# Antibody Fv swaps against an archaeal thiamine-binding protein

Target, a thiamine-binding protein from Archaea: MRTVIVEFSVVPIGGGVSVSEFLVPALKELERRGIRYEVTAMSTIFEAEDIKEALDAIGAAHEAIFKTGIKRVITLIRIDDSGDKKVSMKKKVESLISKIKERS

Starting Fv, numbered sequentially along each chain: VH: EVQLVQSGAEVKKPGESLRISCKGSGYKFTDSYIEWVRQMPGKGLEWMGDILPVISETNYSPSFQGHVTISADKSISTAYLQWSSLKASDTAMYYCARHSILTPTIDIYWGQGTLVTVSS VL: DIVMTQTPLSLPVTPGEPASISCKSSQSLHAKYGTFDQLTWYLQKPGQSPQLLIYWGEERFSGVPDRFSGSGSGTDFTLKISRVEAEDVGVYYCQNTVQDSHTFGQGTKLEIK

A model of the two together, with the target as the first chain:
């Protein structure tokens, strides 16, 4: 079973609340769907077993942001899909750290 | 340093109203959700429902729907559990639990419990 | 509504021996879009609030000794204690976290023989 890595970020337009408060309802939607996610400084990353279901989850997360009362949101999406291999966020981070240590 | 401090023990009579509280500190209240759990004397844990304070979104167990009200006040980082008319069968320990949503991965912390005794 | 069934309900154990607690759900707890099961294990020691042991079916919470392990998938889950210590006495609960249904198992009381 292949695993895709999805990264998305949201840019709320207008409003005076912090970015974290806009993101919370979106993350709750991911949690309801049983999605393991990680929030970084610039984005949210999660794993999914199917790209179509991953995009459905982002759609739900995006729509949930409007429950905060914001009127406009820009969502950016990046998908890393190897096609024939099972990949995890942990394995990608471990691989990068190993490569950095090799060059030093 | 995440702490949930619940209000003190209550002794009430059937038919009376009651609101108990769960005050959080050491985290941003709006970055989490709060669940309420009942434990009747000598019995196990029962999930009652939860609230996402940032948008005041609640979910209830079917067993508690219509019997209790869950709410929150973001300005004082406090979640509430409320009965409009207590029954003797509401005698129990009530816990709140905080679940981190924003950071880090899984963080679940519990309050100390509030003992509610309902008797005539 | 997901029914969580724990066995055994009472578990007397001799110190130093292993213990095993089963939790079965009425429907799959495997995350539809993810790679883990939505199952949490708690320990409630006498007179205390519950404390988190295992989340996502198999991940130990920070500070939990490695003698505790979670396994299983779908509808069948197991909590194992490789070597029971006196401090492990209490009631163990499983809880599902699928969507907005967060039901608990009945609890397993672990006691020292």
């Amino acid at each position: 079973m292949r695993t895709v890595i999805v990264e998305f970020s949201v840019v709320p337009i207008g409003g005076g609340v912090s970015v974290s408060e806009f993101l919370v309802p979106a993350l709750k939607e991911l949690e309801r769907r049983g999605i393991r996610y990680e929030v970084t400084a610039m984005s949210t990353i999660f794993e999914a077993e199917d790209i179509k279901e991953a995009l459905d989850a982002i759609g739900a997360a995006h729509e949930a942001i409007f429950k905060t009362g914001i009127k406009r949101v820009i969502t950016l999406i990046r998908i890393d899909d190897s096609g024939d291999k099972k990949v995890s966020m942990k394995k990608k981070v471990e691989s990068l750290i190993s490569k950095i240590k090799e060059r030093s | 340093e995440v702490q949930l401090v619940q209000s003190g023990a209550e002794v009430k009579k059937p038919g009376e109203s009651l609101r108990i509280s769960c005050k959080g500190s050491g985290y941003k209240f709006t970055d989490s959700y709060i669940e309420w759990v009942r434990q009747m004397p000598g019995k196990g844990l029962e999930w009652m429902g939860d609230i996402l304070p940032v948008i005041s979104e609640t979910n209830y167990s079917p067993s508690f729907q219509g019997h209790v009200t869950i709410s929150a006040d973001k300005s004082i980082s406090t979640a509430y559990l409320q009965w409009s008319s207590l029954k003797a069968s509401d005698t129990a320990m009530y816990y709140c639990a905080r679940h981190s949503i924003l950071t880090p991965t899984i963080d679940i912390y519990w309050g100390q419990g509030t003992l509610v005794t309902v008797s005539s | 509504d997901i029914v969580m069934t724990q066995t055994p309900l009472s578990l007397p154990v001799t110190p130093g021996e292993p213990a095993s607690i089963s939790c079965k759900s009425s429907q799959s707890l495997h995350a539809k879009y993810g790679t883990f099961d939505q199952l949490t294990w708690y320990l409630q020691k006498p007179g205390q609030s519950p404390q988190l042991l295992i989340y996502w079916g198999e991940e130990r919470f920070s500070g939990v000794p490695d003698r505790f392990s979670g396994s299983g998938s779908g509808t069948d889950f197991t909590l194992k204690i490789s070597r029971v210590e006196a401090e492990d006495v209490g009631v163990y609960y499983c809880q599902n976290t699928v969507q907005d249904s967060h039901t608990f198992g009945q609890g397993t009381k672990l006691e020292i023989k």

All structures and binding effects described here are computed predictions, not measurements.

## Trial 1: VH Tyr33→Asn, Val54→Leu; VL Tyr33→Ile

Predicted binding is essentially unchanged, so the starting design remains the current lead. In CDR-H1, Asn33 gives up the tyrosine's hydrogen bond to target Glu31, but VH His99 forms one, which may compensate. VH Leu54 loses contact with target Glu21, while VL Ile33 still rests against target Ile35 and Glu53.

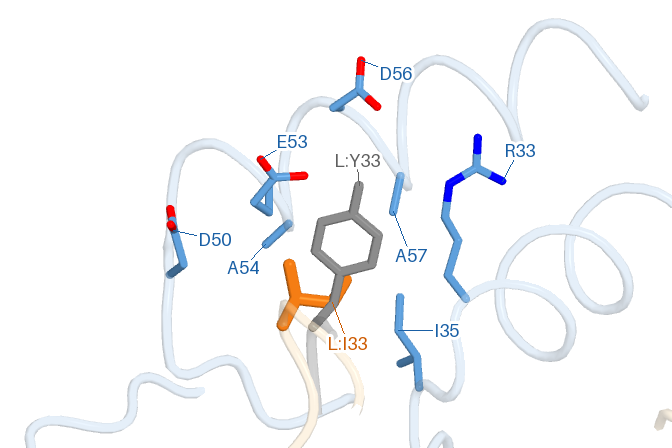
VL Tyr33→Ile near target Ile35 and Glu53, with the old side chain gray, the new one orange and target residues blue. Each close-up shows one of several predicted models, with close polar atoms joined by dashes; the description keeps to bonds found in a majority of the models.

## Trial 2: VH Glu57→Asp, Ile101→Tyr, Thr103→Ser

This variant is predicted to bind more weakly and is dropped. In CDR-H2, the shorter Asp57 trades salt bridges with target Arg32 and Lys67 for one with target Lys28. In CDR-H3, Tyr101 extends over target Lys28 and Glu31, possibly crowding VH Tyr33 off that lysine. VH position 103 makes no lasting contact either way.

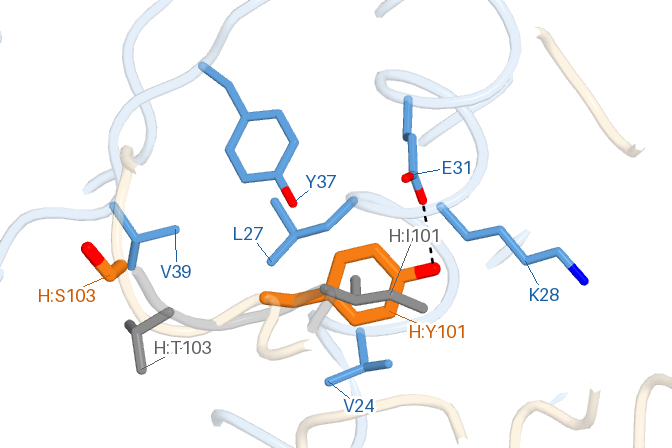
VH Ile101→Tyr and Thr103→Ser, with target Val24, Leu27, Lys28 and Glu31.

## Trial 3: VL Tyr33→Gly, Phe36→Tyr, Gln38→Lys

Predicted binding is improved, and all three CDR-L1 swaps carry forward. VL Lys38 adds a salt bridge to target Glu31 and a hydrogen bond to its backbone, while VL Tyr36 pairs backbones with target Gly34. VL Gly33 sacrifices packing, but removing the ring may let the loop settle closer.

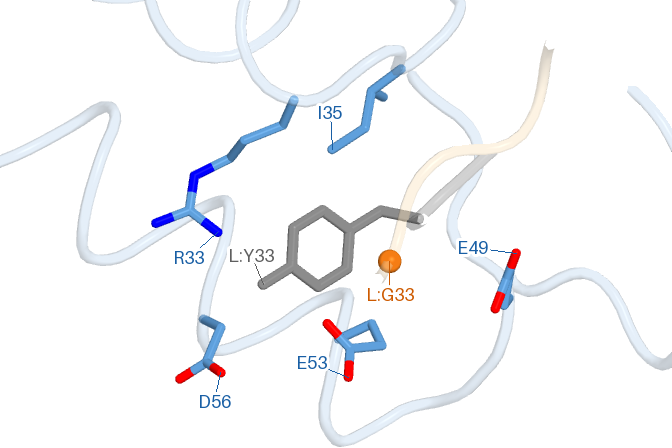
VL Tyr33→Gly near target Arg33, Ile35 and Glu53.

## Trial 4: VH Pro104→Gly

This single swap is superior by the score and joins the current lead. The CDR-H3 proline lies against target Glu38, whereas glycine only grazes target Tyr37. VL Lys38 gains a hydrogen bond to the backbone of target Arg32, but other contacts disappear. Greater loop freedom may help; the contacts alone do not explain the gain.

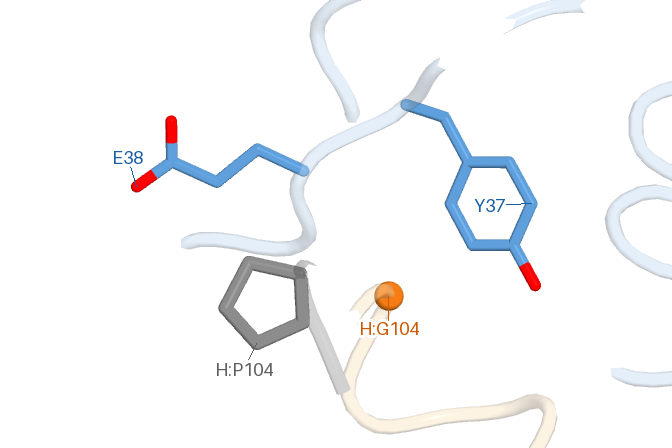
VH Pro104→Gly beside target Tyr37 and Glu38.

## Trial 5: VH Ile55→Glu; VL Tyr36→Glu, Trp56→Gln

Predicted binding is sharply reduced, and the current lead stands. The variant cannot be placed reliably, so its contacts are unknown. In the lead, VH Ile55 covers target Pro25, Lys67 and Thr68, and both VL aromatics lie against target Arg36. Polar replacements probably undermine that packing.

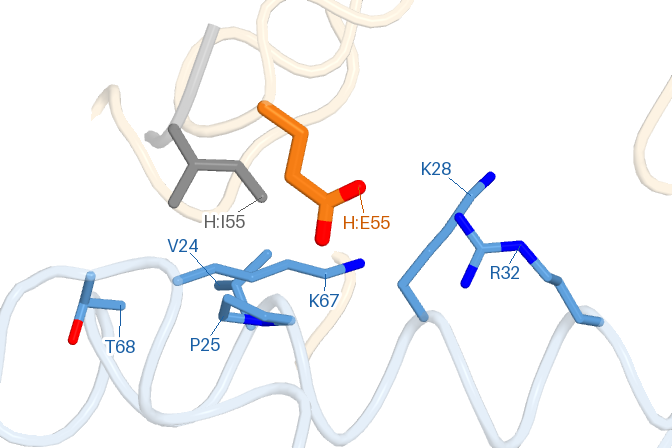
VH Ile55→Glu, with target Pro25, Lys67 and Thr68.

## Trial 6: VH Lys28→Leu, Asp31→Leu, Val54→His, Glu57→Arg

The combination is far inferior by the score and is discarded. In CDR-H1, Leu28 cannot keep the lysine's hydrogen bonds to target Ser18 and Ser20. VH Arg57 loses the salt bridge to target Lys67 and brings positive charge near target Lys28. These costs apparently outweigh new contacts from VH Leu31 and His54 to target Ser20.

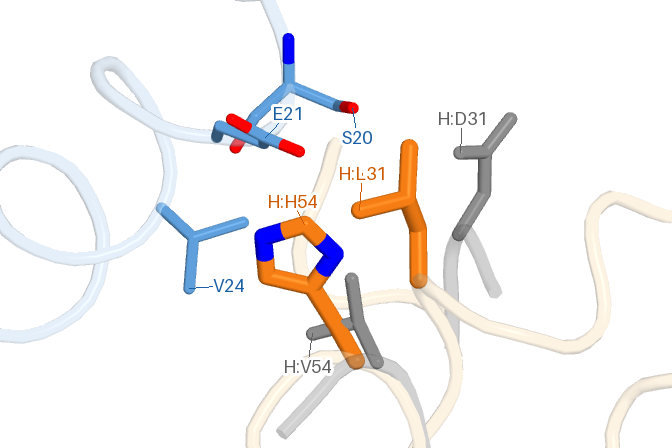
VH Val54→His and Asp31→Leu near target Ser20, Glu21 and Val24, with the old binder laid onto the new pose.

## Trial 7: VL Lys32→Ser, Gly33→Tyr, Tyr36→Phe

Predicted binding is reduced, so none is kept. The restored VL Tyr33 contacts target Arg33, Ile35 and Glu53 and hydrogen-bonds to target Asp56. However, VL Thr35 loses its bonds to the backbone of target Gly34 and Arg36, suggesting that loop seating matters more than added packing.

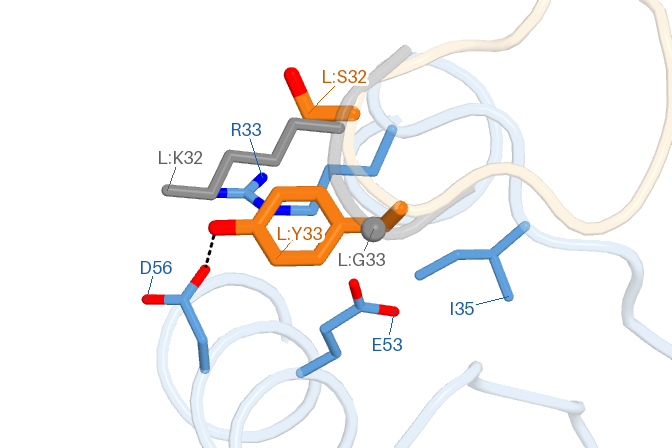
VL Gly33→Tyr and Lys32→Ser near target Arg33, Ile35, Glu53 and Asp56.

## Trial 8: VH Asp31→Glu, Tyr33→Glu; VL Ala31→Leu, His102→Tyr

This design is predicted to bind more tightly and becomes the current lead. In CDR-H1, the longer Glu31 hydrogen-bonds to target Ser20 and meets target Val24, while VH Glu33 forms a salt bridge with target Lys28. Its closeness to the like-charged target Glu31 may be offset by a new bond from VH His99 to that residue. VL Leu31 retains contact with target Arg33, and Tyr102 in CDR-L3 only brushes target Lys28.

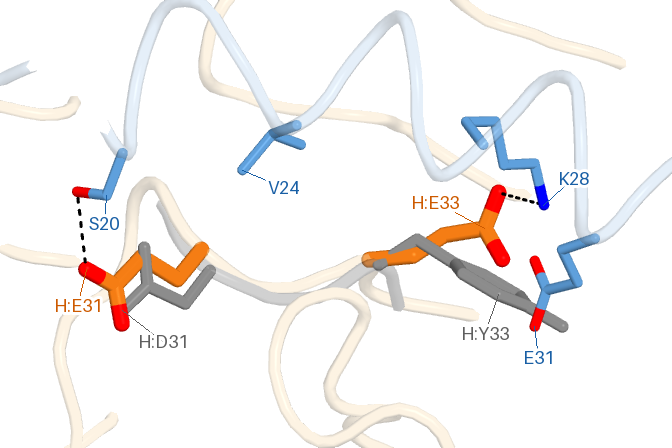
VH Tyr33→Glu and Asp31→Glu near target Ser20, Val24, Lys28 and Glu31.

## Trial 9: VH His99→Lys

The swap is about level by the score, and histidine stays. Lysine loses this CDR-H3 position's hydrogen bond to target Glu31, but VL Lys38 gains a salt bridge there, plausibly an even exchange.

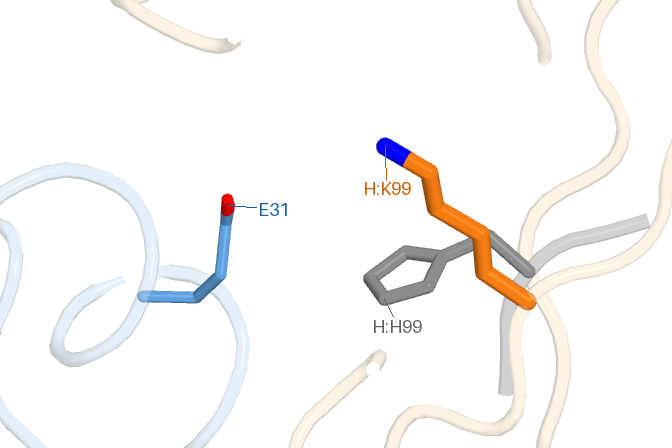
VH His99→Lys, with target Glu31.

## Trial 10: VH Glu31→Met, Leu52→Val, Ile55→Gly, Ile101→Asn

Much weaker binding is predicted, and the current lead holds. VH positions 31, 52 and 101 all lose their packing against target Val24, and VH Gly55 leaves target Pro25. VH Asn101 adds hydrogen bonds to target Glu31 and Tyr37, which seem a poor substitute for nonpolar coverage of the helix.

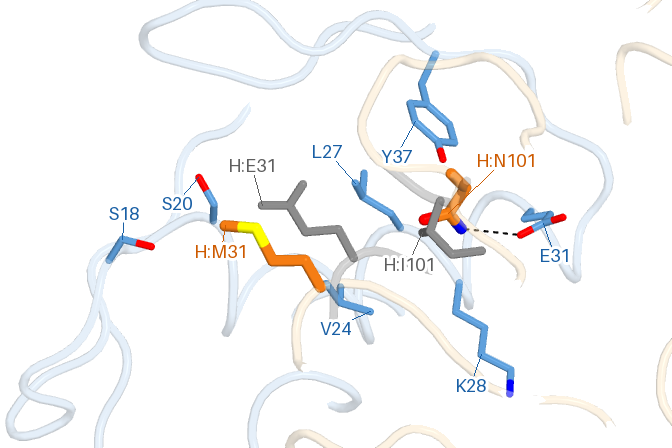
VH Ile101→Asn and Glu31→Met near target Ser20, Val24, Glu31 and Tyr37.

## Trial 11: VH Asn59→Lys, Ile101→Glu; VL Gly33→Ser, Gly34→Leu

Predicted binding is greatly reduced, and the set is dropped. VH Glu101 keeps the backbone bond to target Tyr37 but abandons target Val24, Leu27 and Lys28 and probably repels target Glu31. VH His99 also loses that glutamate. VL Leu34 adds packing against target Gly34 and Arg36, while the other two swapped residues make little or no contact.

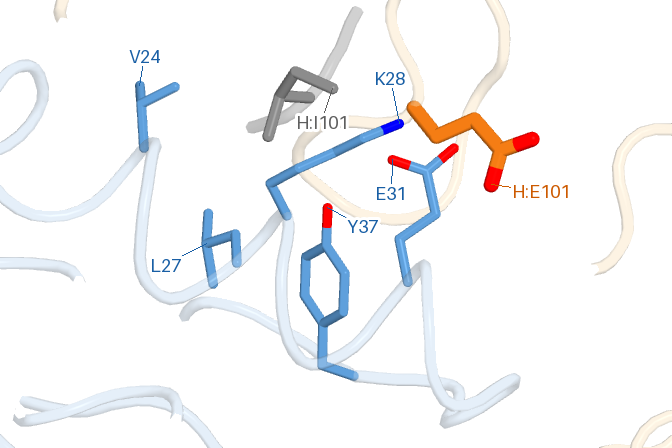
VH Ile101→Glu near target Val24, Leu27 and Glu31.

## Trial 12: VH Leu52→Pro, Gly104→Asp; VL Gly33→Tyr, Thr35→Ser

By the score this variant is far inferior, leaving the current lead in place. VH Pro52 loses target Val24, and VH Asp104 puts negative charge beside target Glu38; both are plausible costs. VL Ser35 preserves the bonds to the target backbone, and VL Tyr33 leans on target Glu53.

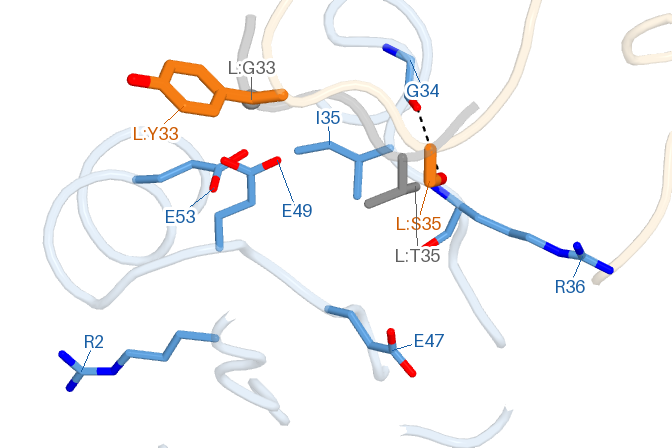
VL Thr35→Ser and Gly33→Tyr near target Gly34, Arg36 and Glu53.

## Trial 13: VH Ile55→Val

Predicted binding is effectively unchanged, and isoleucine is retained. The smaller CDR-H2 side chain loses target Pro25 but keeps target Lys67 and Thr68, so its proline contact appears dispensable.

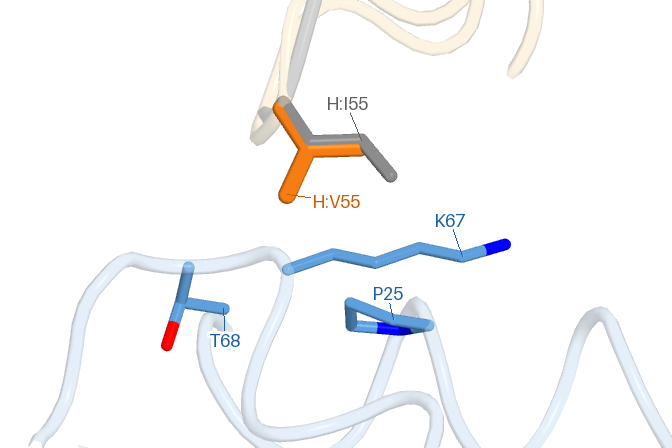
VH Ile55→Val near target Pro25, Lys67 and Thr68.

## Trial 14: VH Thr30→Leu, Asn59→Leu; VL Leu31→Thr, Gly33→Leu

These swaps are together inferior by the score and are not kept. VH Leu30 lacks threonine's hydrogen bond to target Glu21. VL Thr31 and Leu33 add contacts, yet VL Thr35 and Tyr36 lose their bonds to the target backbone. As in trial 7, bulk at VL position 33 may unseat the loop.

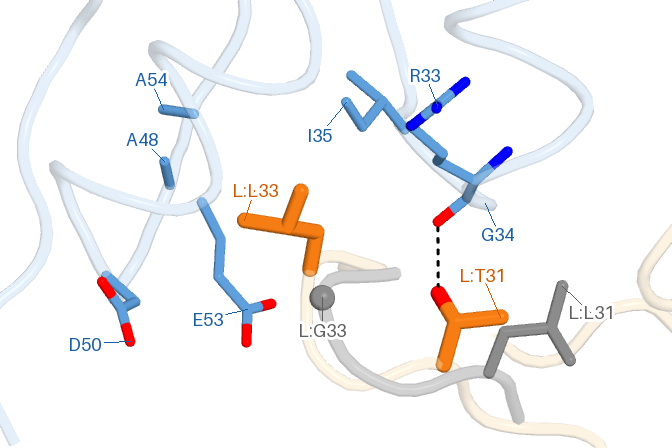
VL Gly33→Leu and Leu31→Thr near target Arg33, Gly34, Ile35 and Glu53.

## Trial 15: VH His99→Arg, Thr105→Lys; VL Tyr36→Phe, Lys38→Leu

The variant is predicted to bind more weakly and is set aside. VL Phe36 keeps the tyrosine's contacts, and VH position 105 stays unengaged. The likelier cost is that target Glu31 loses its hydrogen bonds from both VH His99 and VL Lys38.

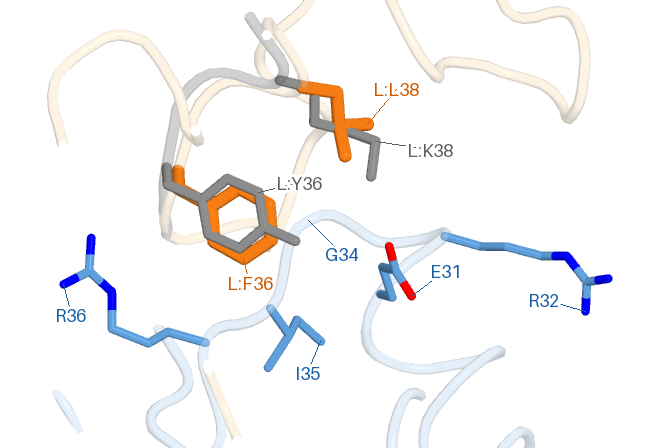
VL Tyr36→Phe and Lys38→Leu near target Glu31, Gly34 and Arg36.

## Trial 16: VH Val54→Leu, Ile101→Val; VL Tyr36→Gly

Predicted binding is reduced, so the current lead remains. Both conservative VH swaps keep their partners. VL Gly36 retains its backbone bond but has no ring to cover target Gly34, Ile35 and Arg36, making it the likeliest cause.

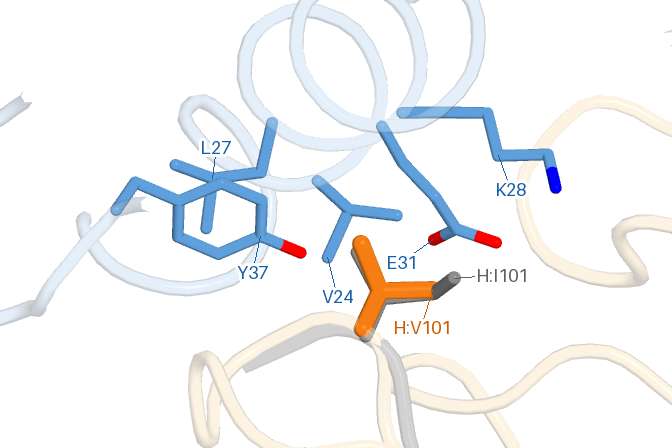
VH Ile101→Val near target Val24, Leu27 and Lys28.

## Trial 17: VH His99→Arg

Predicted binding is about unchanged, and the swap is not adopted. Arginine lets go of target Glu31, while VL Lys38 again supplies a salt bridge. This suggests that the decline in trial 15 depends on the accompanying swaps, probably the loss of that lysine.

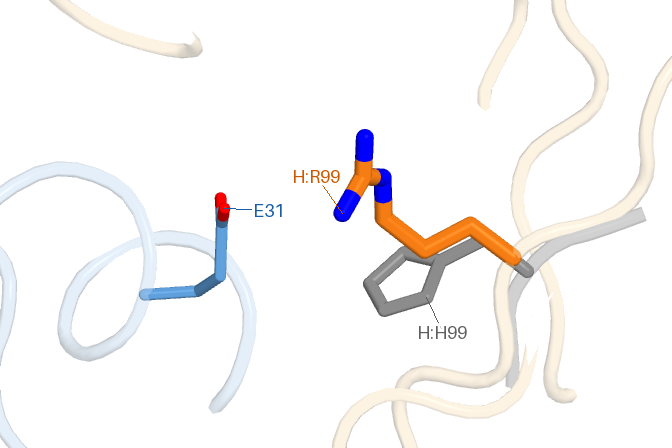
VH His99→Arg, with target Glu31.

## The final design and what the target wants

The best design comes from trial 8 and is predicted to bind far more tightly than the start, with a confidently modelled interface. It carries VH Asp31→Glu, Tyr33→Glu and Pro104→Gly, with VL Ala31→Leu, Tyr33→Gly, Phe36→Tyr, Gln38→Lys and His102→Tyr.

Final sequence: VH: EVQLVQSGAEVKKPGESLRISCKGSGYKFTESEIEWVRQMPGKGLEWMGDILPVISETNYSPSFQGHVTISADKSISTAYLQWSSLKASDTAMYYCARHSILTGTIDIYWGQGTLVTVSS VL: DIVMTQTPLSLPVTPGEPASISCKSSQSLHLKGGTYDKLTWYLQKPGQSPQLLIYWGEERFSGVPDRFSGSGSGTDFTLKISRVEAEDVGVYYCQNTVQDSYTFGQGTKLEIK

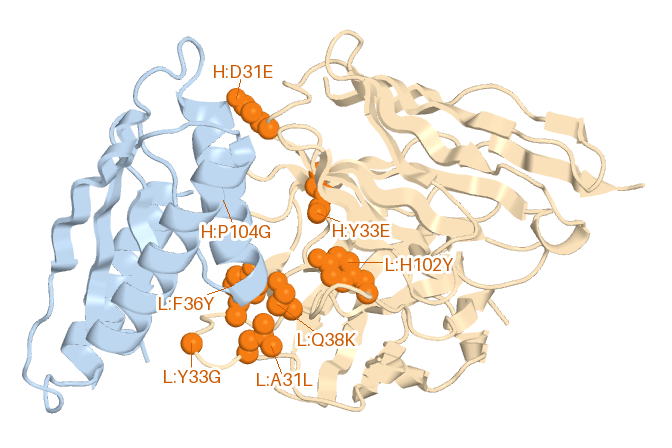
The final complex, with the target pale blue, the binder pale orange and side chains that differ from the start as orange spheres.

The predictions favor glycine at VH 104, the only gain isolated by a single swap; most other preferences are inferred from combinations. Aliphatic side chains at VH 52, 54, 55 and 101 suit the target's helical surface around Val24, Pro25 and Leu27. Around them, the models favor hydrogen-bonding residues at VH 28, 30 and 31, and glutamates at VH 33 and 57 facing target Lys28, Arg32 and Lys67. Target Glu31 appears to need a polar partner, though VH His99 is replaceable while VL Lys38 remains.

Along target Gly34 to Arg36, the predictions favor glycine at VL 33, backbone bonding from VL 35, and aromatic rings at VL 36 and 56. They disfavor polar residues at VH 101, stripping away the nonpolar packing, and like charges from a base at VH 57 or an acid at VH 104.